User: The target is a PTS system IIA component (Fru family) from Bacilli.

Target sequence: MNLTSLDEDKLEVISERLISVDCHVSTREEALKYLITQVKQENYVDDGDRFFQAVMEREKEASTAIGDLIAIPHGKTDVVKRPFVAFLRSDQAFRWSDASTEAAQLIFLIGVPKESESKLHLKIISELSKKLLDEAFKEKLMTYTNPKEIYALLNAINV

Starting binder: MDDPEFKEILEIFLRNPSYYDEIIIDFYLFVVEFFEEEKEEEYGRKEDDRGDSRIRRRKFKIALKTFLILLLYDYEEIREKKQ

Co-folded model of the target and the binder:
């Protein structure tokens, strides 16, 4: 019996409960507050306001709108208890921030504990972005209506 | 991408890539191979200067902006270890 696969199921970075499609959000802050509420409800974060502040501080250093309607806001902080990727597709594209002309519609909120393995956040961002270069993968994220199908797509991210 | 700071950061990386985390080096090599493979596929089809160019620029933007994010994270990790 392979106990490693059982441990991986218990420690999923991606969870269907953290996937939202066709949400009515029209600003970065609305999208972040929506996603942070979910990750707090699912016990990934124990202080939503502090996590929001950490993500916004990182946003000020460099916008995480990476083009093609994608944003990858993120934080590494002690209020994150388990690593996660939370996904939101907005029902409309919207300007991500006043500092950039980039629009967003697919938002990936990434959180890792401050005491996590030093490479975990790099690995998550790297593997996610590699898949986002694939036009077929991107098209499915834009069009699938069932969160279970999106979960299956995102569960291929190896961390 | 015409951000002078990004061009400077990229130049610093290219001078001493071995100073960076293996994940960042792997991402860079993946991007290089990705765009080389796309170039080979283009030779096998008629080129569409406008359509393919826009798609390629969008993909390139994703790659460059991701790379900057990875570099900023690696820099912050180094600073925290020294403190």
């Amino acid at each position: 019996m392979n106990l490693t696969s059982l441990d991986e199921d218990k420690l999923e970075v991606i969870s269907e409960r953290l996937i939202s499609v066709d949400c009515h959000v029209s600003t970065r802050e609305e999208a972040l507050k929506y996603l942070i509420t979910q990750v707090k409800q699912e016990n990934y974060v124990d202080d939503g306001d502090r996590f929001f502040q950490a993500v916004m501080e990182r946003e000020k250093e460099a916008s995480t709108a990476i083009g093609d309607l994608i944003a990858i806001p993120h934080g590494k902080t002690d209020v994150v208890k388990r690593p996660f990727v939370a996904f939101l597709r907005s029902d409309q594209a919207f300007r991500w921030s006043d500092a950039s002309t980039e629009a967003a519609q697919l938002i990936f909120l990434i959180g890792v504990p401050k005491e996590s393995e030093s490479k975990l956040h790099l690995k998550i961002i790297s593997e996610l972005s590699k898949k986002l270069l694939d036009e077929a993968f991107k098209e499915k994220l834009m069009t699938y209506t069932n969160p279970k199908e999106i979960y299956a797509l995102l569960n291929a991210i190896n961390v | 991408m015409d951000d002078p700071e990004f061009k400077e950061i990229l130049e610093i990386f290219l001078r001493n890539p071995s100073y960076y985390d293996e994940i960042i080096i792997d991402f860079y090599l993946f991007v290089v191979e990705f765009f080389e493979e796309e170039k080979e596929e283009e030779y096998g089809r008629k080129e569409d200067d406008r359509g393919d160019s826009r798609i390629r620029r969008r993909k390139f933007k994703i790659a460059l902006k991701t790379f900057l994010i990875l570099l900023l994270y690696d820099y912050e990790e180094i600073r925290e270890k020294k403190q």

Advisor: All structures and binding effects discussed here are computed by a model, not measured.

User: Is there any predicted binding penalty from the binder replacements F27S and I62M?

Advisor: Yes, a penalty is predicted. F27 rests against target S126, S129 and K130, whereas serine makes no lasting contact. M62 reaches additional target residues, G67 and L132, but loses the backbone hydrogen bond to target I66. Either loss could matter, so the starting design remains the reference.

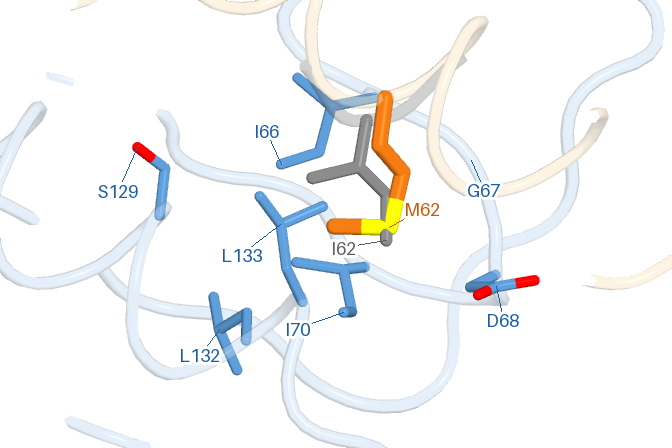
I62M near target I66, D68 and L133, with the old side chain gray, the new one orange and target residues blue. These views use one predicted model apiece and draw its polar contacts as dashes; the description keeps to bonds found in a majority of the models.

User: Would one expect the A63G, Y73E, E76K mutant to bind less well than the reference?

Advisor: Yes, much weaker binding is predicted. Y73 originally lies against target R58, H74, H121, L122 and I125, and E76 forms a salt bridge with target R58. The mutant sits differently, with neither position holding a contact. Glycine at the peripheral position 63 may loosen the helix, but the three effects cannot be separated.

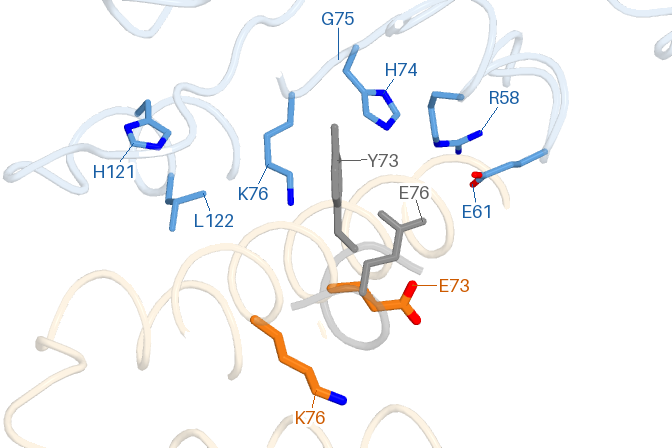
Y73E and E76K near target R58, E61, H74 and H121.

User: Would I23Q, F27P and K61L be worth keeping?

Advisor: No, predicted binding declines sharply, and the model cannot place the mutant reliably. In the reference, I23 touches target K119, L122 and K123, and K61 pairs with target E102. Leucine cannot form that salt bridge, while proline removes the F27 ring and probably disrupts the second helix.

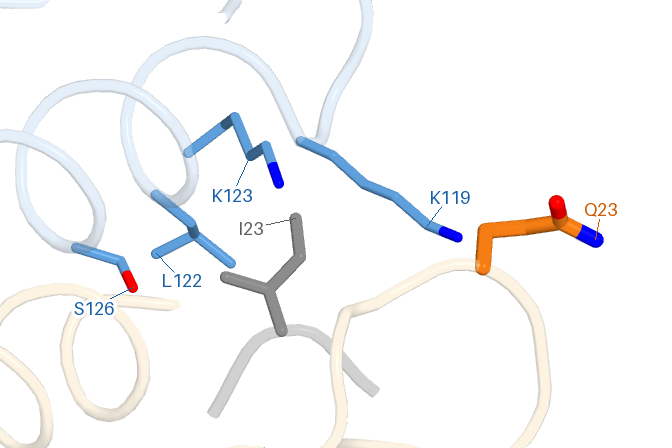
I23Q, laid onto the earlier design's pose, near target K119, L122 and K123.

User: Is the F30D, K61H mutant expected to bind worse than the reference?

Advisor: Yes, it is predicted to be worse. D30 adds a salt bridge to target K130, which F30 simply leans against, while H61 trades the salt bridge with target E102 for a hydrogen bond. The backbone bond between binder I62 and target I66 also disappears. The new charge pair apparently cannot cover these losses.

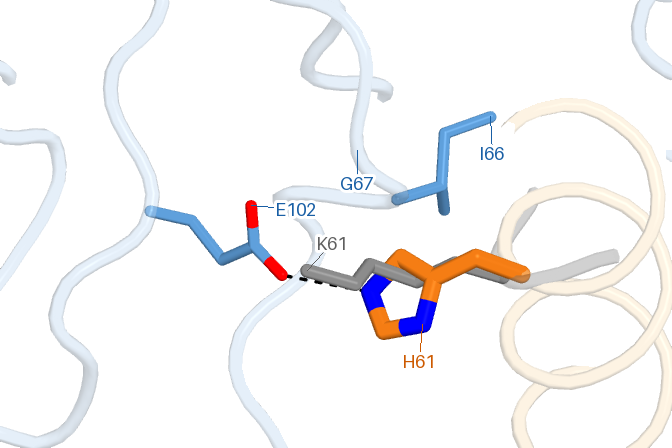
K61H near target I66, G67 and E102.

User: Do R58K, L70Q and E77Y carry a penalty?

Advisor: Yes, a large one is predicted. The binder shifts, and its position 58 loses the salt bridge to target D68. Q70 leaves the hydrophobic patch at target L122 and I125. Y77 meets target K119 and L122, giving up the polar bonds to target K76 and H121. Several anchors go together, so none can be singled out.

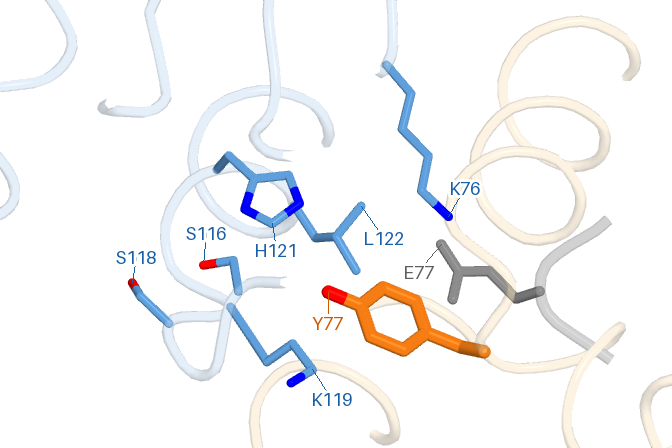
E77Y near target K76, K119, H121 and L122.

User: Is the F30D, D74S, E77T mutant predicted to bind less well than the reference?

Advisor: Yes, weaker binding is predicted. D30 again pairs with target K130, S74 gives up a faint contact with target L122, and T77 loses the bonds to target K76 and H121. Both F30D mutants fall behind, hinting that position 30 prefers a ring, though neither isolates that replacement.

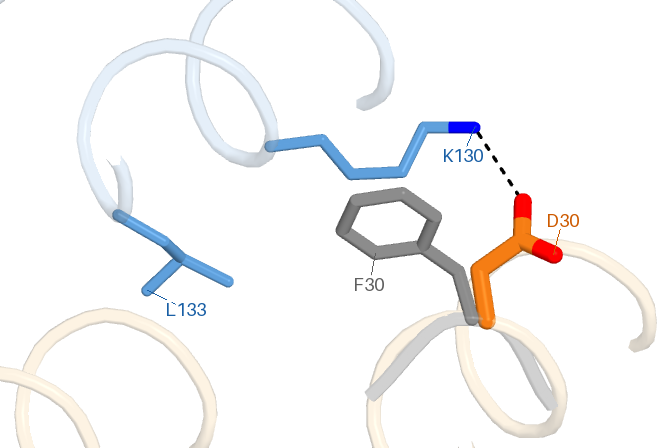
F30D near target K130 and L133.

User: If F30Y, T66A and E76K were adopted, would they be worth keeping?

Advisor: Not especially; predicted binding barely changes. Y30 keeps target K130 and also reaches L133. Binder K76 swaps a salt bridge with target R58 for one with E61, formerly a like-charged neighbor. A66 loses the hydrogen bond to target S129. Gains and losses may cancel, and the reference stays.

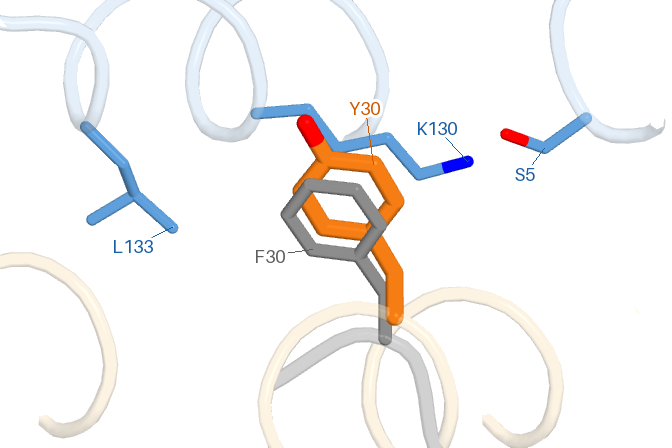
F30Y near target K130 and L133.

User: Is the I23V, L70A mutant expected to bind worse?

Advisor: Yes, it is predicted to be far worse, and no dependable binding arrangement emerges. Binder I23 and L70 both cover target L122, with L70 also touching I125. Shortening both plausibly leaves too little nonpolar surface to fill this patch.

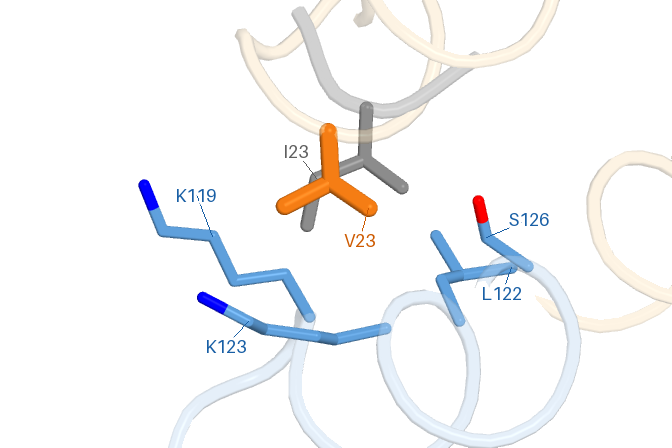
I23V near target K119, L122 and K123.

User: Any penalty from F34M, L70V and E77R?

Advisor: Yes, the prediction is a penalty. M34 still meets target L133, and V70 still meets target L122 and I125. R77, however, loses the bonds to target K76 and H121. Putting a positive charge where an acid paired with lysine is a likely cost, although valine may also fit less snugly.

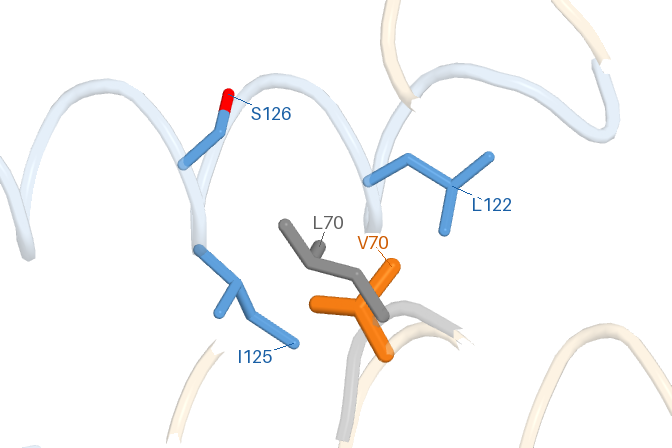
L70V near target L122, I125 and S126.

User: Would one expect the D21Y, F27L, K59Y mutant to bind less well?

Advisor: Yes, much weaker binding is predicted, with no trustworthy placement. In the reference, D21 sits by target K119 and L122, and K59 by target E135. Tyrosines erase charges that complement those surroundings, while leucine lacks the flat face F27 lays across target S126, S129 and K130. Any of these could contribute.

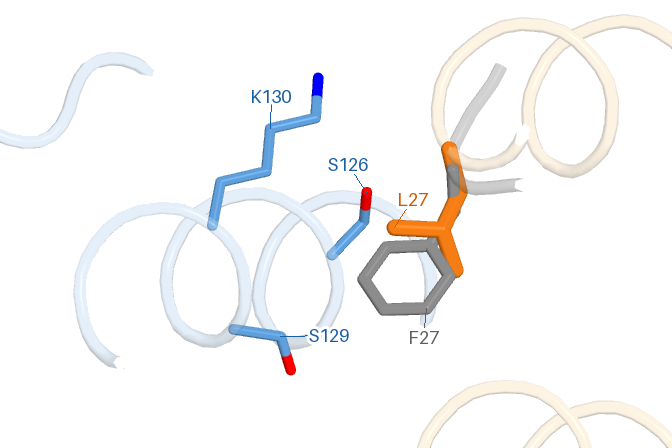
F27L near target S126, S129 and K130.

User: Are F30W, E76N and E77D worth adopting?

Advisor: Not especially; modelled binding is about the same. W30 spans target K130 and L133, as tyrosine did. N76 gives up both the attraction to target R58 and the repulsion from E61. The shorter D77 only grazes target K76 and H121. The larger ring may offset the weakened polar contacts.

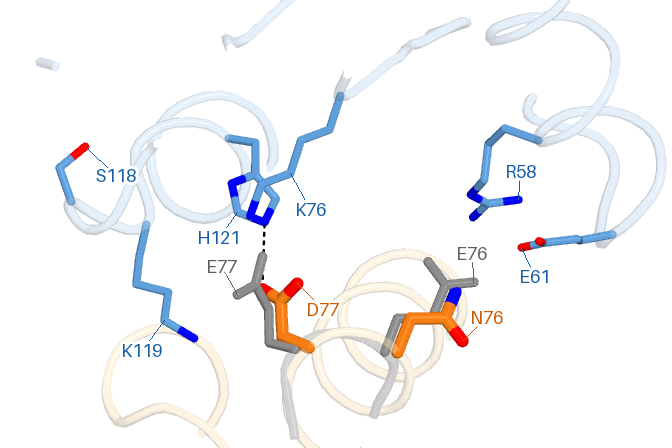
E76N and E77D near target R58, E61, K76 and H121.

User: Is the I62V, Y73E mutant expected to bind worse than the reference?

Advisor: Yes, it is predicted to be much worse, and the model finds no convincing fit. Valine trims the side chain lying on target I66, D68 and L133, while glutamate replaces the ring beside target H74, H121 and L122. Without a reliable structure, the contacts cannot explain the drop.

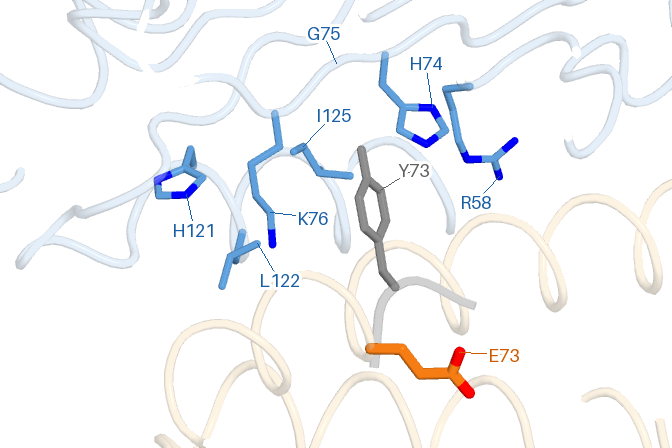
Y73E near target R58, H74, H121 and L122.

User: Is there a penalty from Y73E, E76K and K81E?

Advisor: None; a bonus is predicted, and this mutant becomes the reference. E73 forms a salt bridge with target R58 and hydrogen bonds with H74 and H121. Binder K76 pairs with target E61, despite lying near target R58, and binder D74 gains a salt bridge to target K119. The charges appear well matched here.

Yet Y73E and E76K fare badly alongside A63G, so context matters. E81 makes no lasting target contact, and the contacts do not reveal its role.

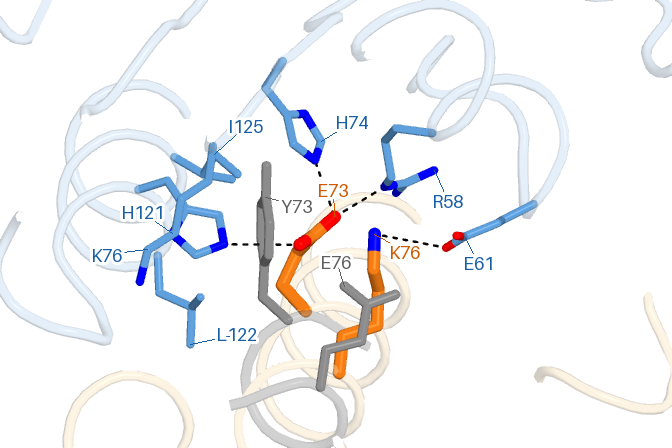
Y73E and E76K near target R58, E61, H74 and H121.

User: Is the E73L, D74P mutant predicted to bind less well than the new reference?

Advisor: Yes, weaker binding is predicted. L73 still touches target H121 and L122 but cannot make glutamate's salt bridge or hydrogen bonds. P74 loses the salt bridge to target K119 and may bend the third helix. Nonpolar contact alone seems insufficient here.

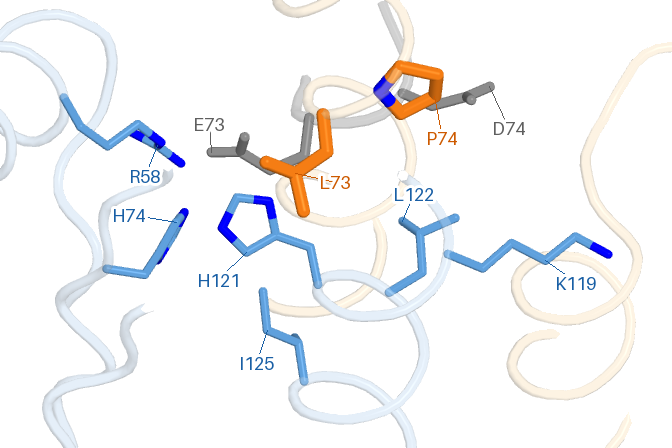
E73L and D74P near target R58, H74, K119 and H121.

User: Would I62V and L72Q be worth keeping?

Advisor: Yes, predicted binding improves, and both join the reference. V62 keeps target L133, gives up D68, and restores the packing and backbone hydrogen bond with target I66 that the preceding reference lacks. Position 72 only brushes the target either way. The smaller valine may let the backbones meet, but L72Q could contribute, and the earlier I62V mutant shows that valine guarantees nothing.

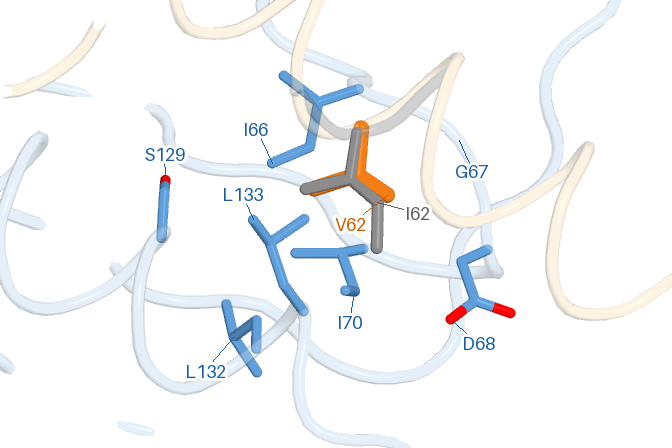
I62V near target I66, D68 and L133.

User: Is the R54G, T66A mutant expected to bind worse?

Advisor: No, it is predicted to bind about the same, so neither replacement is kept. Position 54 has no lasting target contact before or after. A66 loses the hydrogen bond to target S129, and since both T66A mutants hold level, that bond seems dispensable.

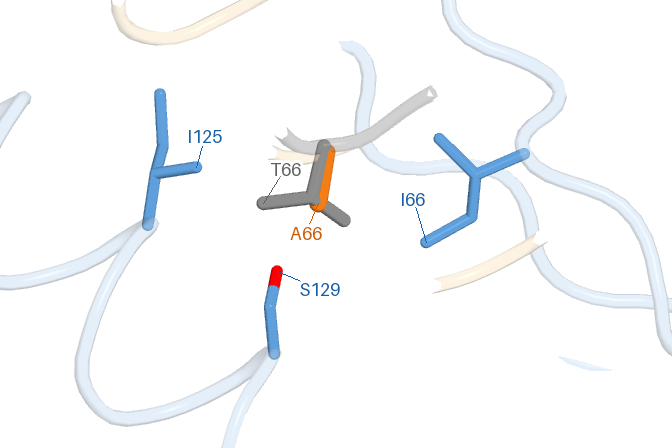
T66A near target I66, I125 and S129.

User: Which design is best overall, and what does this target want?

Advisor: The best carries I62V, L72Q, Y73E, E76K and K81E. Its interface is modelled confidently, and it is predicted to bind far better than the start.

Final binder: MDDPEFKEILEIFLRNPSYYDEIIIDFYLFVVEFFEEEKEEEYGRKEDDRGDSRIRRRKFKVALKTFLILLQEDYKEIREEKQ

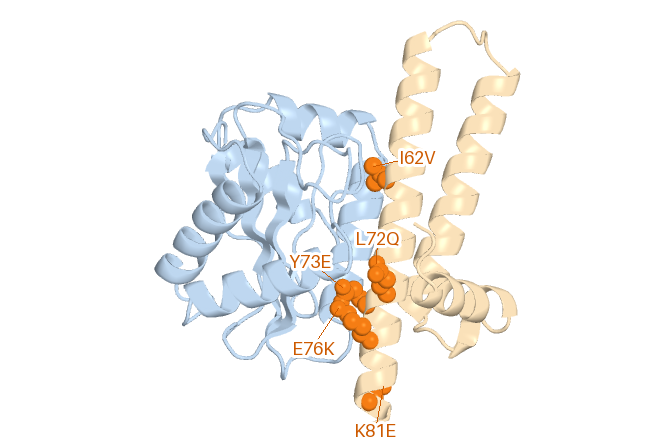
The final complex, with the target pale blue, the binder pale orange and side chains differing from the start as orange spheres.

The predictions favor a hydrophobic center: binder I23 and L70 over target L122, F27 across target S126, S129 and K130, and an aromatic residue at 30 beside target K130 and L133. Binder F34 and V62 also cover L133, with V62 bonding to the backbone of target I66.

Around it, they favor complementary charges. Binder R58, K59 and K61 face target D68, E135 and E102. Binder E73 meets target R58 and H74, binder K76 meets target E61, and the binder's acids at 74 and 77 meet target K119 and K76, respectively. The benefit of E73 depends on the accompanying replacements, while position 66 tolerates alanine.

They disfavor mutants that shrink the hydrophobic center or make it polar, remove the acid at 77, or put proline in the contacting helices. Because every mutant combines replacements, these preferences remain inferences.